User: The target is a CobQ/CobB/MinD/ParA nucleotide binding domain-containing protein from Campylobacterales: MIKILTVAHTKGGVGKSTLAWNLAHALYEDGEIVRIVDLDFQQTLYFINALSDDKTIEVLQPETIAELLDIFKNNKGYLIVDVGGFDSDINRTAMEKANKIVVPVSSSVTEVIGFQTFKDILKDIDAVSINVVLNNIHPLQKDFTDIEDVIQNENMKLLKTVVRSRKIYKDSLGFGKSVFDTTDKKAIEEMRGLKNELIN

The starting design is a 73-residue minibinder: SKKKKERKAKTKRLLKNHRKAFPEVLARLKRKKKRFAKEYPEISKKDTDKFFAQQRKQIIKFLNFILKALLKQ

Here is the predicted structure of the unmutated complex.
Amino acid sequence: MIKILTVAHTKGGVGKSTLAWNLAHALYEDGEIVRIVDLDFQQTLYFINALSDDKTIEVLQPETIAELLDIFKNNKGYLIVDVGGFDSDINRTAMEKANKIVVPVSSSVTEVIGFQTFKDILKDIDAVSINVVLNNIHPLQKDFTDIEDVIQNENMKLLKTVVRSRKIYKDSLGFGKSVFDTTDKKAIEEMRGLKNELIN
Amino acid sequence: SKKKKERKAKTKRLLKNHRKAFPEVLARLKRKKKRFAKEYPEISKKDTDKFFAQQRKQIIKFLNFILKALLKQ
């Protein structure tokens, strides 16, 4: 059974925590027990949760590997782990212990280059079930050849779902809400589709 | 008018939560930086300072974005 989904960012990018947040909420909308582990140095998800009066999803911030492993051991539902792009022992542990690693990438040249460097980290830890999702993609973009060429690997899968650049992702997050609290059908469909690809 | 009063009360609570969480996020970032410096002594102080200054800058930018949005209500 898939329980630990680690969203591993390559480097930087303010909107990447939105993916982890909305993925967790997609599971929550299905009636699943879901918690978030925020390992990102920017602490976006911890802060967003602290703003909210309605704490529907618990956000945890372990400071040590021992604390992280205790969370994994005691987990009774889904854990969405949000990992920044920095190469640290706790981040490597979060990727090593994941049932699936989710790697959001955009089409920018900087992110494509950063992704190639990130592949070395994934190889060093013998990571399996690496799932690449196109994220922050222009709504009209249809040609992904450059990214597909970089992703050619038997242990690495490019997901069919494309998460498009939409203002609603950042706006909803800023009020402690997810896209599921909005009427934006395309954003909802994208995030539901991503969730379905990851858990089926 | 009842709905307007409820929205004003919610905004006031969100502003209070923002005010409480802001320094906690920055204090935790300082702790993460101290641990990082001990865990990775091979990384120069200059590079560590630069990395954490950028993290702090992004945090403050995002928190201010939220604050501005709340104040428009």

Where does it sit?

Model: Its two helices cover a hydrophobic surface that includes target Phe41, Phe47, Leu51, Phe86 and Phe175, alongside the target's acidic Asp53, Glu63 and Asp89. All structures and shifts in binding here are computed, with no measurement to confirm them. Each step is compared with the parent, the best design so far.

User: What happens with tyrosine in place of Leu63 and isoleucine in place of Gln73?

Model: Predicted affinity stays about level, so the parent stands. Leu63, in the second helix, rests on target Phe47, and the terminal Gln73 on target Phe175. The variant docks differently, with its tyrosine only grazing target Gln42 and its isoleucine target Leu51.

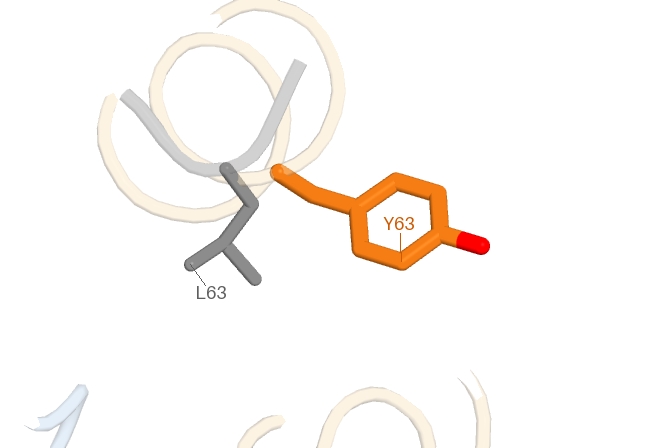
Tyrosine in place of Leu63, with the old binder overlaid on the new pose, the old side chain gray and the new orange; target residues, blue in other close-ups, are too distant to appear. Throughout, dashed lines are the polar contacts of just the one model drawn; a bond that most other predictions lack is treated as absent in the text.

User: And isoleucine in place of Ala69?

Model: This is predicted to strengthen binding, and the variant becomes the parent. Both side chains meet target Phe175 from the second helix, but the larger isoleucine probably covers the ring more fully. Elsewhere, binder Lys32 loses contact with target Gln43.

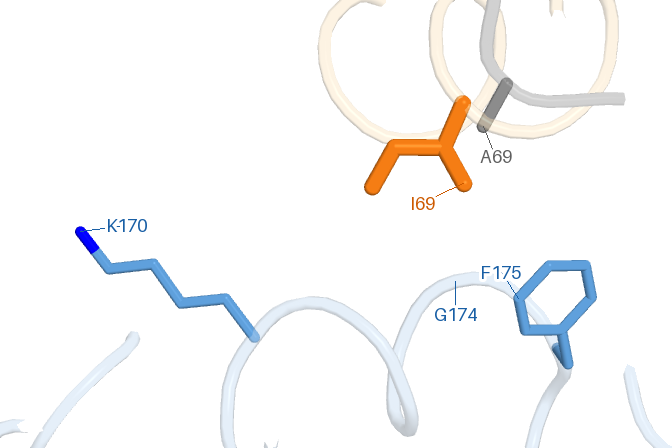
Isoleucine in place of Ala69, with target Lys170, Gly174 and Phe175.

User: What about glutamine in place of Lys32 with asparagine in place of Arg35?

Model: Predicted affinity rises sharply, and both first-helix changes carry forward. Glutamine lies against target Phe41 as lysine does, while asparagine gives up arginine's salt bridge to target Glu63. Binder Glu39 also ends up near the like-charged target Asp89. These contacts don't explain the gain, and neither change can be credited alone.

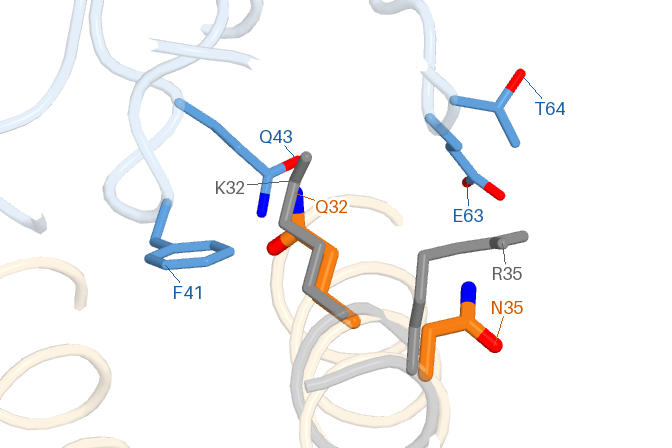
Glutamine in place of Lys32 and asparagine in place of Arg35, with target Phe41, Gln43, Glu63 and Thr64.

User: How does threonine in place of Val25 fare, together with asparagine in place of Tyr40?

Model: The pair is predicted to weaken binding greatly and is dropped. Val25, in the first helix, nestles against target Gln43, Tyr46 and Phe47; the more polar threonine keeps only Gln43, including the backbone hydrogen bond. In the binder's loop, Tyr40 lies on target Phe86 and Ser88 and hydrogen-bonds to the backbone of target Asp89, whereas asparagine makes no lasting contact. Binder Glu24 also loses its hydrogen bond to target Tyr46. Lost packing at either position could be responsible.

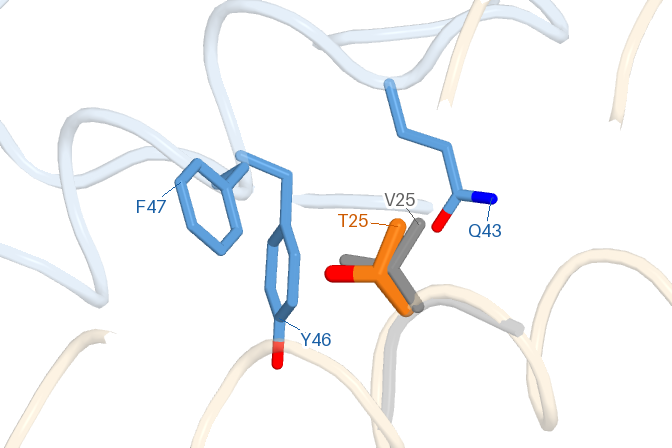
Threonine in place of Val25, with target Gln43, Tyr46 and Phe47.

User: Suppose the step puts lysine in place of Glu24 and glutamine in place of Leu63?

Model: Little changes in predicted affinity, and the parent stays. Lysine gives up the first helix's hydrogen bond to target Tyr46, and glutamine leaves target Phe47. Binder Ile66 shifts from that ring to target Leu51, and binder Ile69 reaches target Gly174, which may offset the losses.

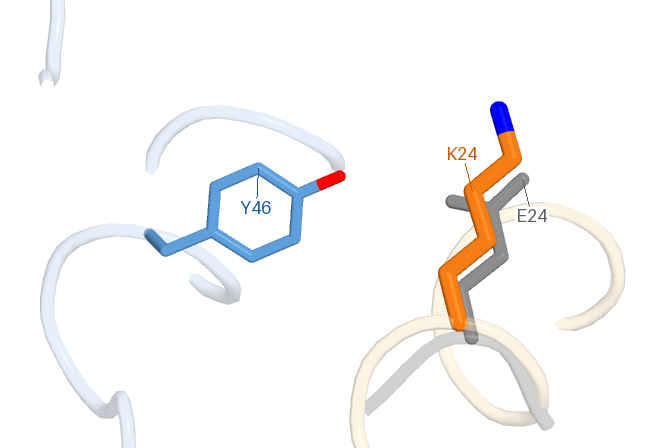
Lysine in place of Glu24, with target Tyr46.

User: What does asparagine in place of Glu39 do?

Model: It leaves predicted binding about the same and is not kept. A neutral amide at this first-helix position removes a negative charge near target Asp89 but forms no stable contact. That repulsion seems to cost little.

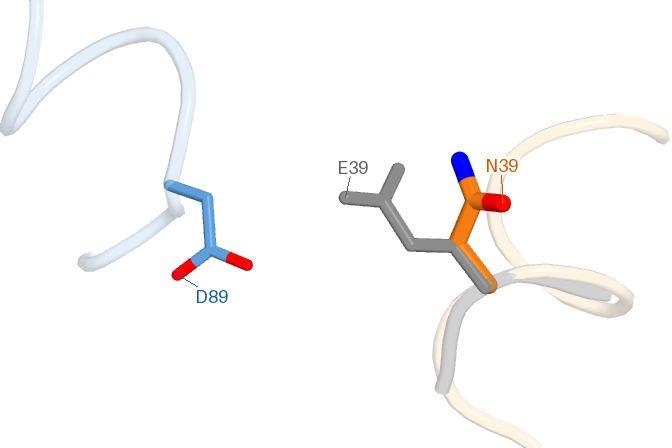
Asparagine in place of Glu39, with target Asp89.

User: And tryptophan in place of Leu14, plus tyrosine in place of Gln58?

Model: Predicted affinity falls steeply, so the parent remains. Tryptophan keeps the first helix's contact with target Leu51. Tyrosine, on the second helix, stays against target Gln42 and adds a hydrogen bond to the backbone of target Val14. Other contacts rearrange: binder Phe22 and Ile59 meet target Phe47 as binder His18 leaves it, and binder Leu29 leaves target Phe41. The bulkier rings may disturb the fit, though their effects can't be separated.

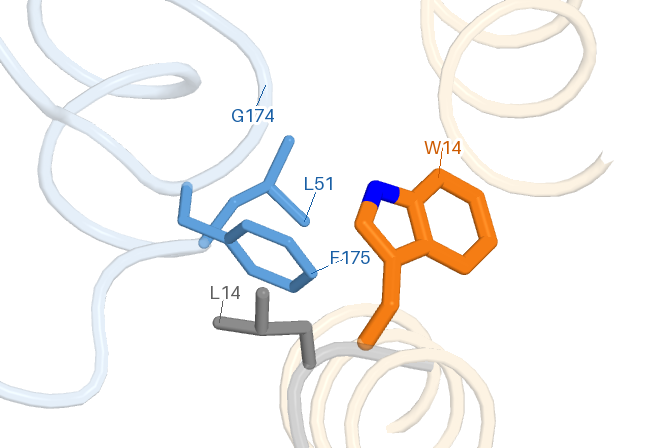
Tryptophan in place of Leu14, with target Leu51, Gly174 and Phe175.

User: What comes of methionine in place of Ala21 and lysine in place of Gln58?

Model: Binding is predicted to weaken severely, and neither is kept. In the parent, Ala21 on the first helix sits against target Phe47, and Gln58 against target Gln42. The variant can't be placed reliably, so its contacts are unknown. Methionine may crowd the ring, but this step and the previous one both replace Gln58, which could also matter.

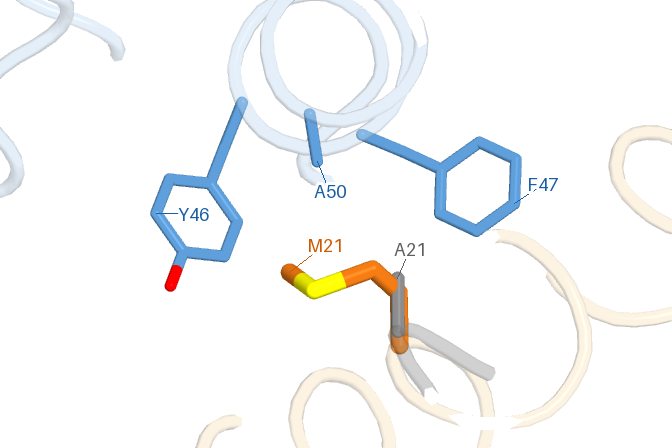
Methionine in place of Ala21, with target Tyr46, Phe47 and Ala50.

User: How about methionine in place of Ile66?

Model: Predicted affinity falls, so isoleucine stays. From the second helix, methionine still meets target Phe47 and Gly174 and adds target Leu51, while binder Phe22 replaces binder His18 against that ring. A flexible chain may fit less well here than a branched one, despite its longer reach.

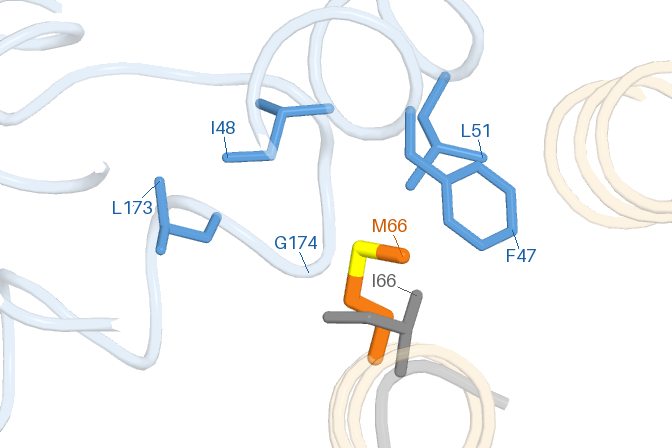
Methionine in place of Ile66, with target Phe47, Ile48, Leu51, Leu173 and Gly174.

User: And phenylalanine in place of Leu63?

Model: Predicted binding holds roughly steady, and the parent is unchanged. Either residue leans on target Phe47, and binder Ile66 gains target Leu51. Together with the tyrosine and glutamine variants, this suggests a tolerant position.

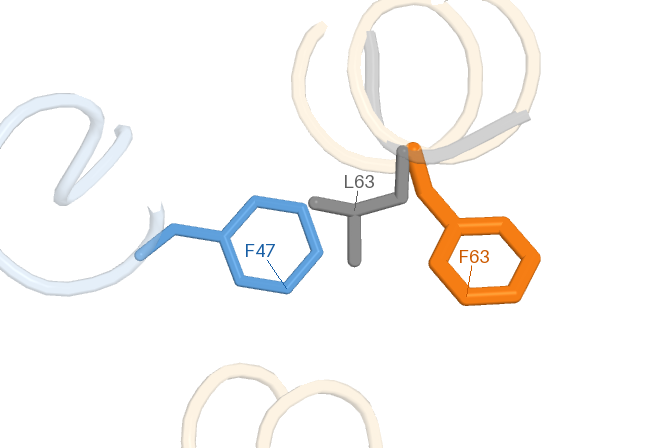
Phenylalanine in place of Leu63, with target Phe47.

User: What happens with valine in place of Arg28?

Model: A large fall in predicted affinity rules it out. From the first helix, arginine lies along target Gln43, Gln61 and Glu63, hydrogen-bonding to the Gln61 backbone and forming a salt bridge with Glu63. The variant has no dependable docked structure, but short, uncharged valine presumably supplies neither polar interaction.

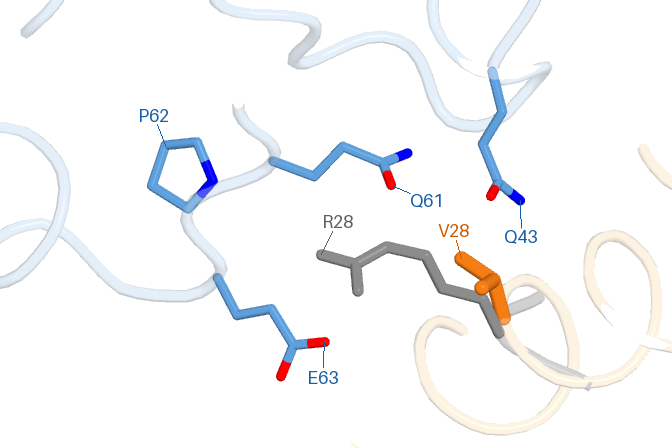
Valine in place of Arg28, overlaid on the parent's pose, with target Gln43, Gln61, Pro62 and Glu63.

User: And aspartate in place of Arg28?

Model: This too is predicted to weaken binding greatly, so arginine stays. Placement is again uncertain. Aspartate would bring a negative charge toward target Glu63, but since neutral valine also fares badly, losing arginine's reach and bonding is the likely shared cause.

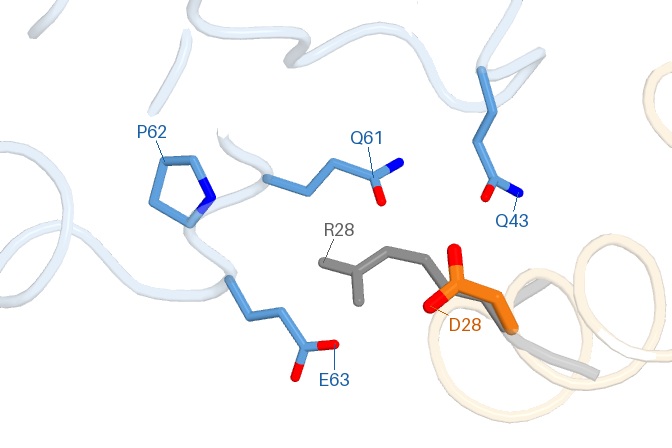
Aspartate in place of Arg28, overlaid on the parent's pose, with target Gln43, Gln61, Pro62 and Glu63.

User: What about arginine in place of Asn17?

Model: Predicted affinity hardly moves, and the parent is retained. Both first-helix residues touch target Leu51 and hydrogen-bond to its backbone. Arginine trades a hydrogen bond to target Asp53 for packing and a salt bridge, perhaps adding little because binder Arg13 already pairs with that charge.

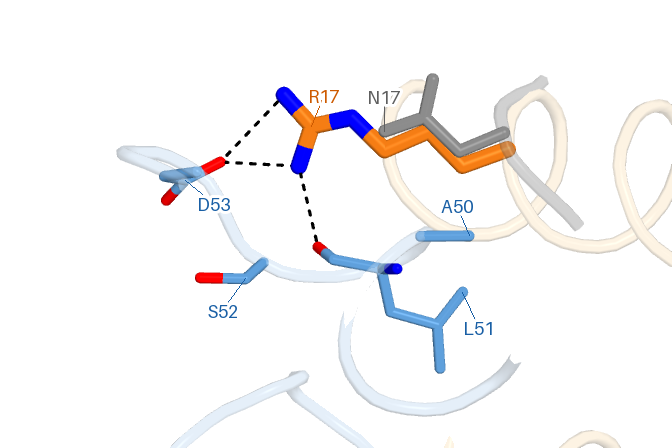
Arginine in place of Asn17, with target Ala50, Leu51, Ser52 and Asp53.

User: How does leucine in place of Lys10 fare?

Model: Predicted affinity rises, making this the new parent. Lysine, in the first helix, sits near the positive target Lys177. Leucine removes that charge and settles against target Asp53, while binder Ile69 gains target Gly174. Both reduced repulsion and added packing may contribute.

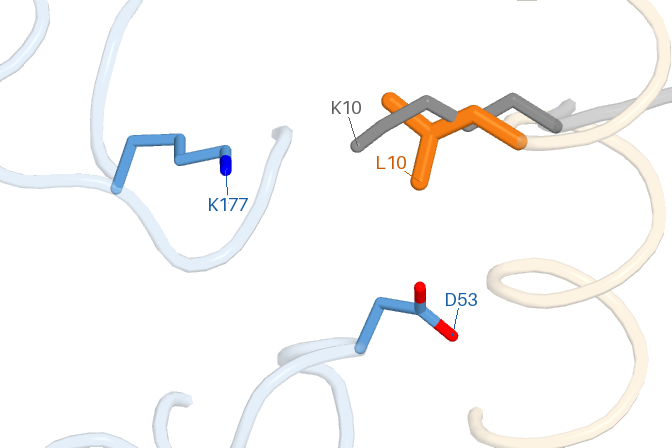
Leucine in place of Lys10, with target Asp53 and Lys177.

User: And alanine in place of Phe22?

Model: The change is predicted to strengthen binding and is kept. Both side chains only skim target Phe47 from the first helix, so the contacts offer no clear reason.

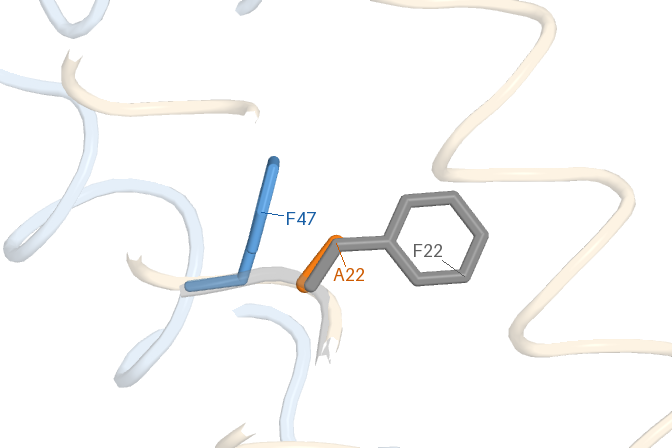
Alanine in place of Phe22, with target Phe47.

User: Which design comes out best overall?

Model: The one carrying Leu10, Ala22, Gln32, Asn35 and Ile69, with predicted binding far stronger than the start's and a confidently modelled interface: SKKKKERKALTKRLLKNHRKAAPEVLARLKRQKKNFAKEYPEISKKDTDKFFAQQRKQIIKFLNFILKILLKQ

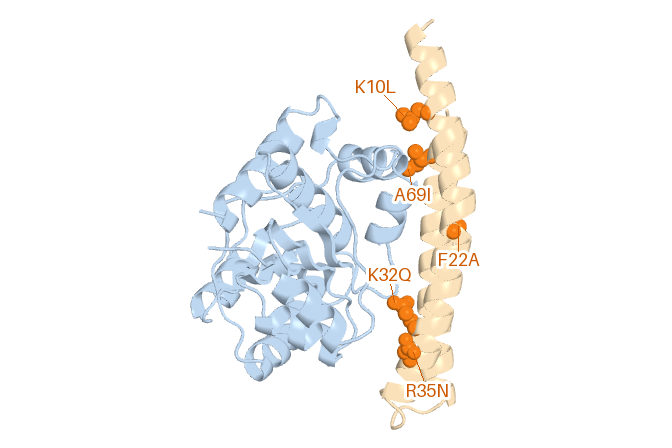
The whole final complex, with the target pale blue, the binder pale orange and side chains that differ from the start as orange spheres.

User: What does this target want from a binder?

Model: The predictions favor close-fitting hydrophobic contacts, plus arginine at binder position 28 to engage target Gln61 and Glu63. Binder Ala21, Val25, Phe62 and Ile66 surround target Phe47. The binder's aromatic Phe36, Tyr40, Phe51 and Phe52 cover the patch formed by target Phe41 and Phe86. Isoleucine is favored over alanine at binder position 69, against target Phe175, as are leucine over lysine at 10, alanine over phenylalanine at 22, and Gln32 with Asn35 as a pair. Binder positions 17, 24, 39 and 63 appear to tolerate the changes tried.

The predictions argue against valine or aspartate at binder position 28 and methionine at 66. On the evidence of paired changes only, they also discourage extra bulk at 14 or 21, small polar residues at 25 or 40, and replacing Gln58.